The target was a cytochrome b5 heme-binding domain-containing protein from Actinomycetes.

Target sequence (residues cited without a prefix): MGYTMDQVKANNTSASCWTVIDNNVYNLTNWISSHPGGAGAIRSLCGVDGTSSFKAQHANQSNPASRLSSYLLGPLSR

Starting antibody Fv (heavy chain H: and light chain L:, each numbered sequentially): VH: QVQLVQSGAEVKKPGSSVKVSCKASGGSSFSSDTTISWVRQAPGQGLEWMGGILVGDGETNYAQKFQGRVTITADESTSTAYMELSSLRSEDTAVYYCARSLNISAMDVWGQGTTVTVSS VL: DIQMTQSPSSVSTSVGDRVTITCRASQDIDDFLAWYQQKPGKAPKLLIYDASKLQSGVPSRFSGSGSGTDFTLTISTLQPEDFATYYCQQSHKTPFTFGGGTKVDIK

A model of the two together, with the target as the first chain:
Amino acid sequence: MGYTMDQVKANNTSASCWTVIDNNVYNLTNWISSHPGGAGAIRSLCGVDGTSSFKAQHANQSNPASRLSSYLLGPLSR
Amino acid sequence: QVQLVQSGAEVKKPGSSVKVSCKASGGSSFSSDTTISWVRQAPGQGLEWMGGILVGDGETNYAQKFQGRVTITADESTSTAYMELSSLRSEDTAVYYCARSLNISAMDVWGQGTTVTVSS
Amino acid sequence: DIQMTQSPSSVSTSVGDRVTITCRASQDIDDFLAWYQQKPGKAPKLLIYDASKLQSGVPSRFSGSGSGTDFTLTISTLQPEDFATYYCQQSHKTPFTFGGGTKVDIK
């Protein structure tokens, strides 16, 4: 059983921040407070499909991709 | 209770370097999600953020003003962070604080401060 | 860099008064704004994070409000121990800049 986009949209704040990247749902809440460049970069992904934004910023960087896996909730259910 | 204990006061000459340590104590330790920031305060002045480090992966960010002169490191196994400032000038005379952020976007635990005096 | 403009720079007031301090960001910082209290010779102490959330152990007479660019710290009933300097700080984007500070003096 996967997660729905409605569930992702409901988690659109800095206190509860979910996003979708490549059809997987992530809880990024704890990354907001620890993001080296500031909370704003992660906050912009909350409650939306952040695939294109994430890939544009991090596609060739191994550290962000590795860190992302620790926030995985599960697959997006369409 | 979580505490950060910093190394003692330093008197330095212009052109030298200083390395300040910041160790978690009181039954606490750094986690991989801990961010350690360094903030300084010149005599009679406000607070100035210098940079910070995410302990788990060592990723750093520095204020442009200090880029090239500051190096921040952390050792998760000893729960200690370090800030080294090179090419010291008299205007670097300040109290240097380390501060922790964990699970919130704010610094909730501060070290006691380390006074660095730069004079010839 | 995001500039944080804090006002007033100082206020002289009496125990029991309501004190309001403002902080304005040069660009939208969402709610990533913290308030700190600093007493002479001491490290800063966190009061408010995420614009309005009270840090554990901080008296409820302290409150924060605002989002975007305009933020307020309020002390509802000033106590003698609230004599201090107060700073705002944004954590939206590096460098995580502070406001210039507001000194609260008790008459």

All structures and changes in binding described here were computed, not measured.

The first candidate carried glutamine in place of H:Asp33, arginine in place of H:Asn61 and aspartate in place of L:Thr94, and ranked level with the starting design. H:Gln33 hydrogen-bonded to Ser34 and Tyr71, while H:Arg61 traded a hydrogen bond to the Pro36 backbone for packing that extended to Gly37. L:Asp94 kept the backbone hydrogen bond to Gly37. Gains and losses may have cancelled, and the starting design remained the incumbent.

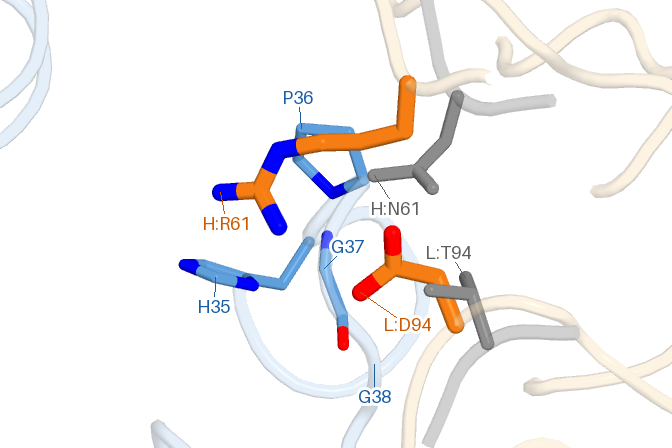
Arginine in place of H:Asn61 and aspartate in place of L:Thr94 near Pro36 and Gly37, with old side chains gray, new ones orange and target residues blue. Here and below, any dashes link polar atoms that lie close in one sampled model; some don't hold up in repeat predictions, and the text doesn't count them.

With serine in place of H:Asp33, aspartate in place of H:Glu59 and glutamate in place of L:Asp50, the modelled interface deteriorated. Of the original residues, only H:Glu59 had packed against the target, at Pro36. The candidate could not be placed reliably, which left the cause unresolved.

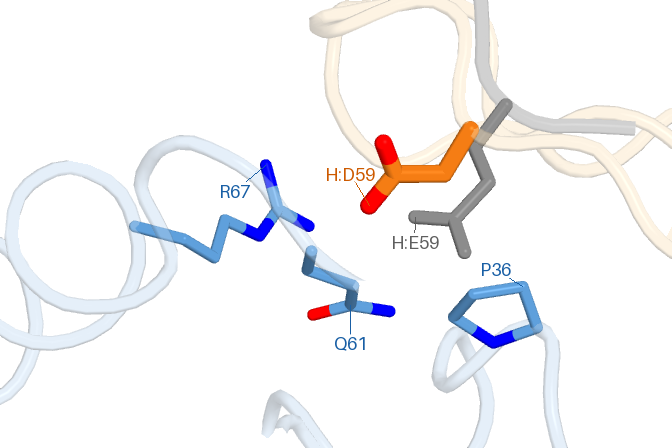
Aspartate in place of H:Glu59, with Pro36, Gln61 and Arg67.

Aspartate in place of H:Glu59 alone left the ranking essentially unchanged and was not retained. The shorter acid still lay against Pro36 and added a hydrogen bond to Asn63. The preceding loss therefore probably involved the other substitutions.

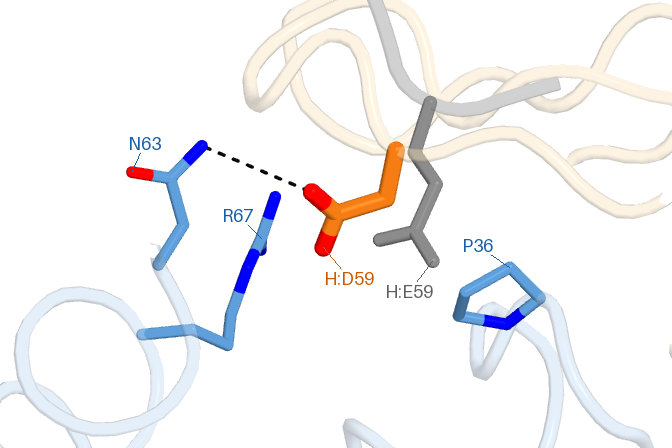
Aspartate in place of H:Glu59, with Pro36, Asn63 and Arg67.

Isoleucine in place of H:Thr35, in CDR-H1, ranked higher and became the incumbent. Threonine had only grazed Ser33 and Ser34, whereas isoleucine packed against Ser34. H:Leu54 also gained contact with Pro36, although H:Asp57 lost its salt bridge to Arg67. Nonpolar packing on this target loop apparently mattered more than the ion pair.

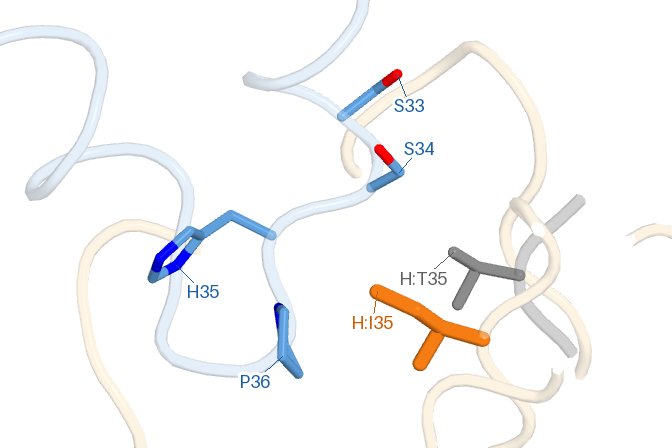
Isoleucine in place of H:Thr35, beside Ser33 through Pro36.

Lysine in place of H:Ser105, in CDR-H3, ranked lower. It pressed against Ile32, Ser33 and Ala39, which serine had scarcely reached. The added contact probably did not repay the cost of confining a long, charged side chain among uncharged residues.

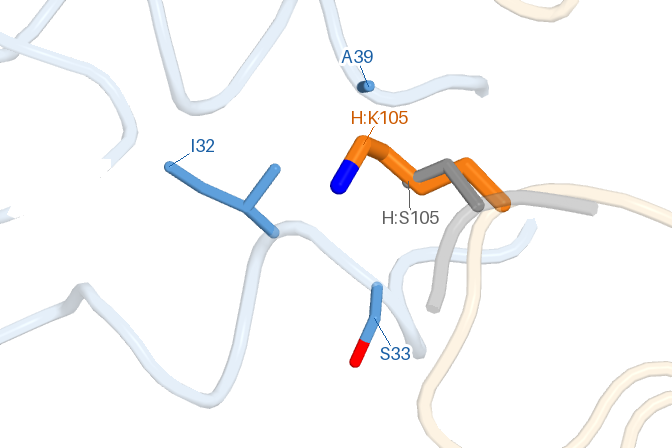
Lysine in place of H:Ser105, with Ile32, Ser33 and Ala39.

The next candidate combined histidine in place of H:Asp57, threonine in place of H:Asn103 and tyrosine in place of L:Lys93. It ranked far lower and had no dependable binding mode. The original residues had made only marginal contacts, which did not explain so large a loss.

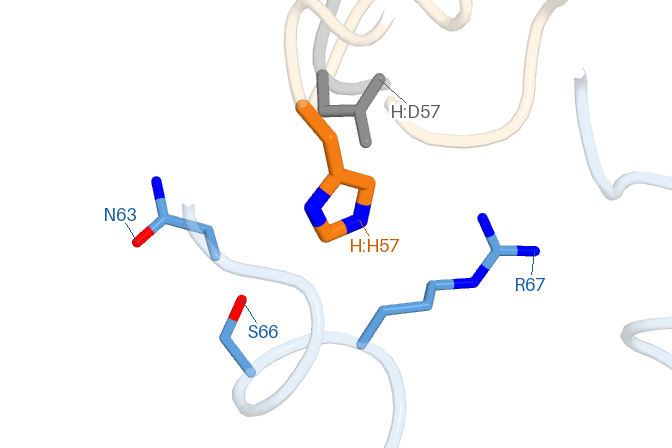
Histidine in place of H:Asp57, with Asn63, Ser66 and Arg67.

Tyrosine in place of H:Leu54, arginine in place of H:Asn61 and methionine in place of L:Phe96 together improved the modelled interface and were carried forward. In CDR-H2, where leucine had packed only against Pro36, tyrosine also covered Ser34 and Arg67 and hydrogen-bonded to the latter. H:Arg61 exchanged its predecessor's hydrogen bond for packing on Pro36 and Gly37, and L:Met96 touched Gly37 and Gly38 more lightly than phenylalanine had. H:Ile35 now reached Pro36, while H:Asp33 lost a salt bridge to Arg67. The broad aromatic ring was a plausible source of the gain, but was not tested alone.

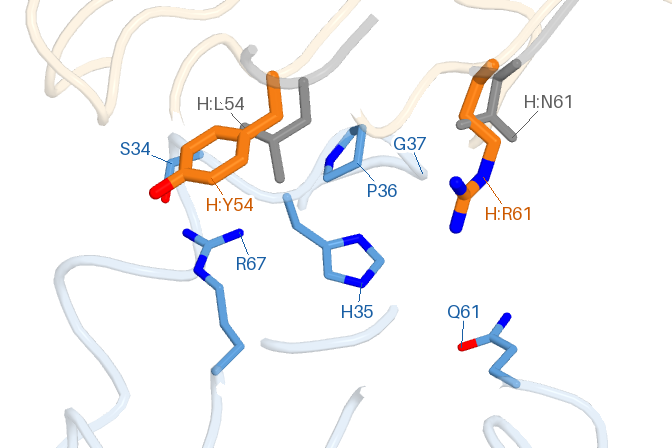
Tyrosine in place of H:Leu54 and arginine in place of H:Asn61, with Ser34, Pro36, Gly37 and Arg67.

Leucine in place of H:Asp33, histidine in place of H:Asn103 and arginine in place of L:Ser91 ranked far below the incumbent, and the complex could not be modelled with confidence. The backbone of L:Ser91 had hydrogen-bonded to that of Ala39. A bulky arginine may have disturbed this pairing, although the other substitutions could also have contributed.

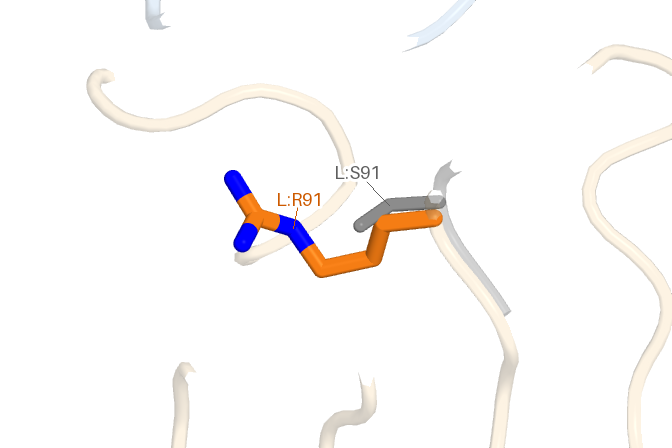
Arginine in place of L:Ser91, with no target residue near enough to be drawn.

Threonine in place of H:Ile35 and phenylalanine in place of L:Met96, both starting residues, lowered the ranking. Phenylalanine regained its packing on Gly37 and Gly38, and H:Asp57 met Asn63. However, threonine only brushed Ser34, and both this position and H:Tyr54 lost Pro36, in keeping with the earlier benefit of isoleucine.

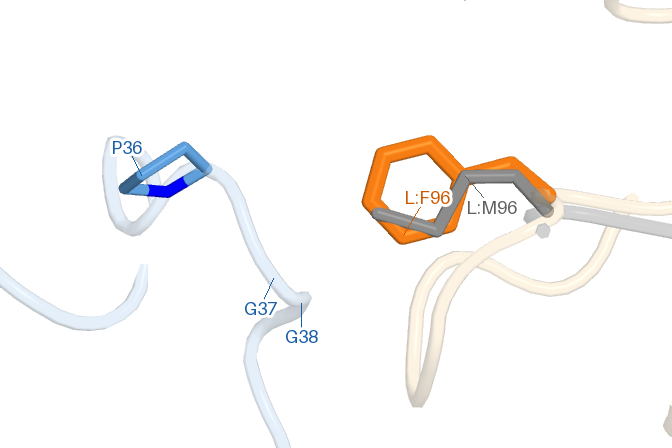
Phenylalanine in place of L:Met96, with Pro36, Gly37 and Gly38.

A candidate with tyrosine in place of H:Ile35, valine in place of H:Arg61 and threonine in place of L:Asp30 ranked much lower, with its position on the target uncertain. Both heavy-chain residues had packed against Pro36. Tyrosine may have been too large for the space isoleucine filled, but its effect was not isolated.

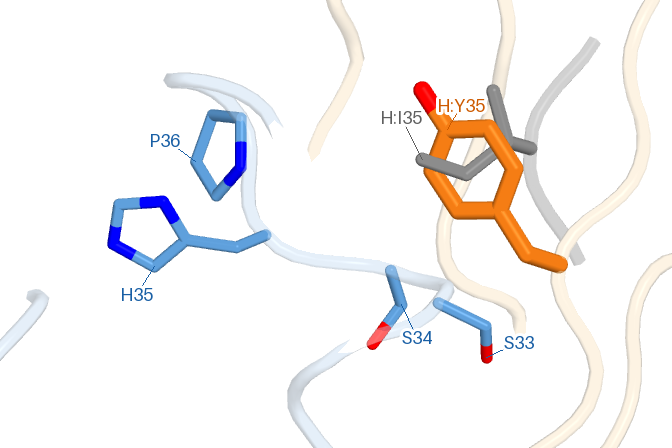
Tyrosine in place of H:Ile35, beside Ser33 through Pro36.

With valine in place of L:Phe32, threonine in place of L:Ser91 and lysine in place of L:Thr94, the modelled interface deteriorated sharply and no reliable arrangement emerged. L:Phe32 had rested on Ile32, Ala39 and Arg43, a surface that valine could probably not span. The other two positions had paired backbone to backbone with Ala39 and Gly37, so any of the substitutions could have been responsible.

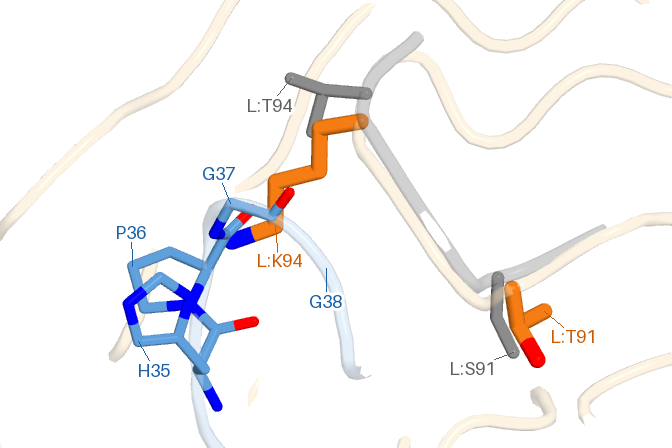
Lysine in place of L:Thr94 and threonine in place of L:Ser91, overlaid on the incumbent's pose near His35 through Gly38.

Lysine in place of H:Glu59 and tyrosine in place of L:Phe32 ranked far lower, again without a trustworthy model of the complex. The former reversed a charge beside Pro36, and the latter added a hydroxyl to a ring that had packed against nonpolar Ile32 and Ala39. Either could have been disruptive.

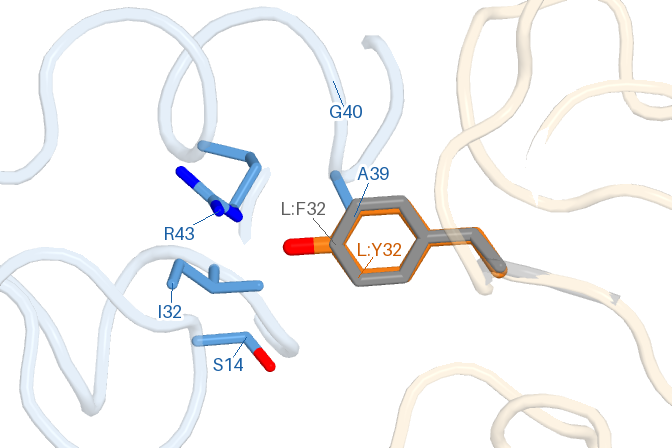
Tyrosine in place of L:Phe32, overlaid on the incumbent's pose with Ile32, Ala39 and Arg43.

Glutamine in place of H:Ile35 caused a large fall in rank. It retained contact with Ser34 and hydrogen-bonded to the Ser33 backbone, but lost Pro36. As with threonine, a polar group seemed a poor replacement for hydrocarbon against the proline ring.

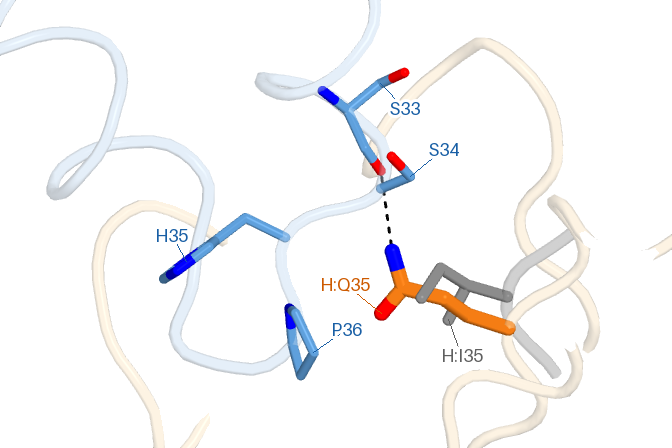
Glutamine in place of H:Ile35, beside Ser33 through Pro36.

Proline in place of L:Asp30, in CDR-L1, ranked lower. Aspartate had made glancing contact with Arg43, and proline made no persistent contact at all. The loss may have reflected removal of a complementary charge or a constraint on the loop carrying L:Phe32.

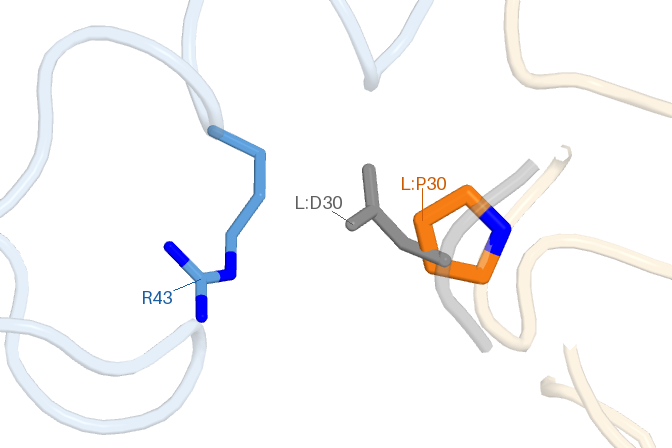
Proline in place of L:Asp30, with Arg43.

Tryptophan in place of L:His92 and serine in place of L:Thr94, both in CDR-L3, improved the modelled interface and gave a new incumbent. The backbone hydrogen bonds to Gly37, Ala39 and Gly40 persisted, and tryptophan extended the packing from Gly40 to Arg43. Salt bridges also formed from L:Asp30 to Arg43 and from H:Asp33 to Arg67. Since serine merely preserved the contacts of threonine, the large indole ring was the likelier contributor, though neither was tested separately.

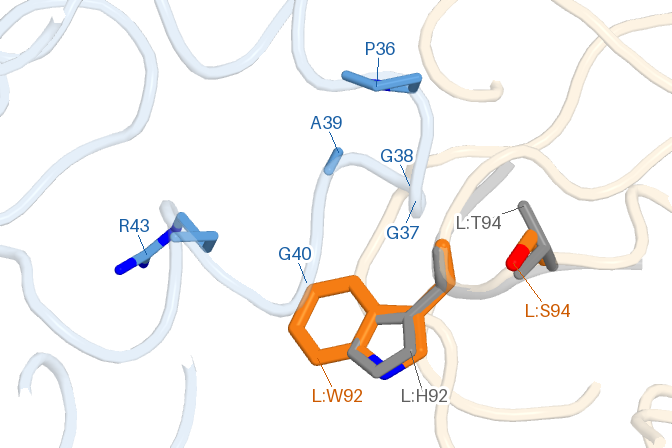
Tryptophan in place of L:His92 and serine in place of L:Thr94, with Gly37 through Gly40 and Arg43.

Glycine in place of H:Asn103 and aspartate in place of L:Ser52 made no appreciable difference to the ranking, and the incumbent stood. The heavy-chain position skimmed Ser33 both before and after, and the light-chain position had no consistent contact in either form.

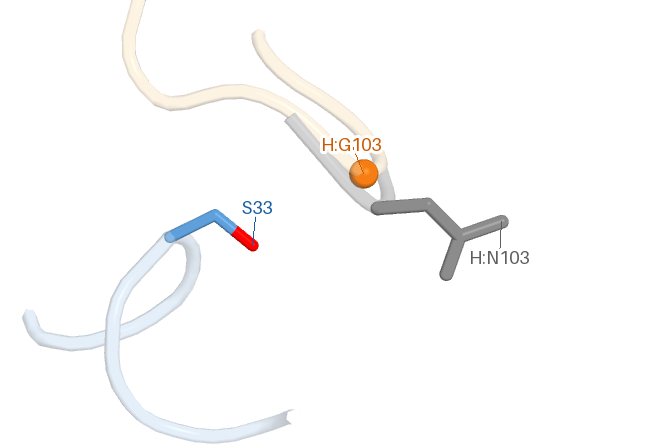
Glycine in place of H:Asn103, with Ser33.

Asparagine in place of H:Arg61, glutamine in place of H:Asn103 and threonine in place of H:Ser105 ranked higher and were adopted. H:Asn61 kept the packing on Pro36 and Gly37, H:Gln103 remained peripheral, and H:Thr105 firmed up the contact with Ser33. Arg67 lost its salt bridge to H:Asp33 and its hydrogen bond to H:Tyr54. Threonine may have added packing without the length and charge of lysine, but the gain could not be assigned to one substitution.

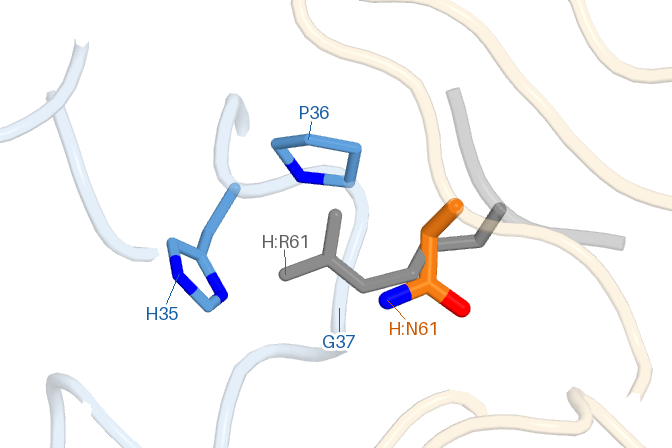
Asparagine in place of H:Arg61, with His35, Pro36 and Gly37.

This candidate was the best overall, ranking far above the starting design with a confidently predicted interface. It differed from the start by H:Ile35, H:Tyr54, H:Gln103, H:Thr105, L:Trp92, L:Ser94 and L:Met96.

Final sequence: VH: QVQLVQSGAEVKKPGSSVKVSCKASGGSSFSSDTIISWVRQAPGQGLEWMGGIYVGDGETNYAQKFQGRVTITADESTSTAYMELSSLRSEDTAVYYCARSLQITAMDVWGQGTTVTVSS VL: DIQMTQSPSSVSTSVGDRVTITCRASQDIDDFLAWYQQKPGKAPKLLIYDASKLQSGVPSRFSGSGSGTDFTLTISTLQPEDFATYYCQQSWKSPMTFGGGTKVDIK

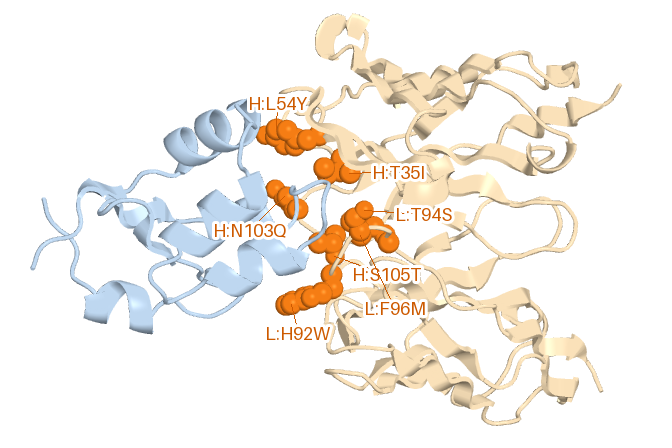
The final complex, with the target pale blue, the binder pale orange and side chains that differ from the start as orange spheres.

The predictions favored a binder that enclosed the target's Ser33–Gly38 loop and the helix following it. The best-supported preference was for a medium-sized nonpolar side chain at H:35, against Ser34 and Pro36. Favored combinations also placed tyrosine at H:54 across Pro36 and Arg67, and a compact, uncharged residue at H:105 against Ser33. H:Glu59 and H:Asn61 completed the packing around Pro36, and aspartate served equally well at H:59.

On the light chain, the preferred design paired the backbone of L:91, L:92 and L:94 with Gly37, Ala39 and Gly40, with L:Met96 against Gly37 and Gly38. Aromatic rings at L:32 and L:92 and an acid at L:30 surrounded Arg43. The predictions disfavored polar residues at H:35, lysine at H:105, proline at L:30 and, less certainly, replacement of L:Phe32 or L:Ser91. Salt bridges to Arg67 appeared dispensable, and extra hydrogen bonds did not by themselves improve predicted binding.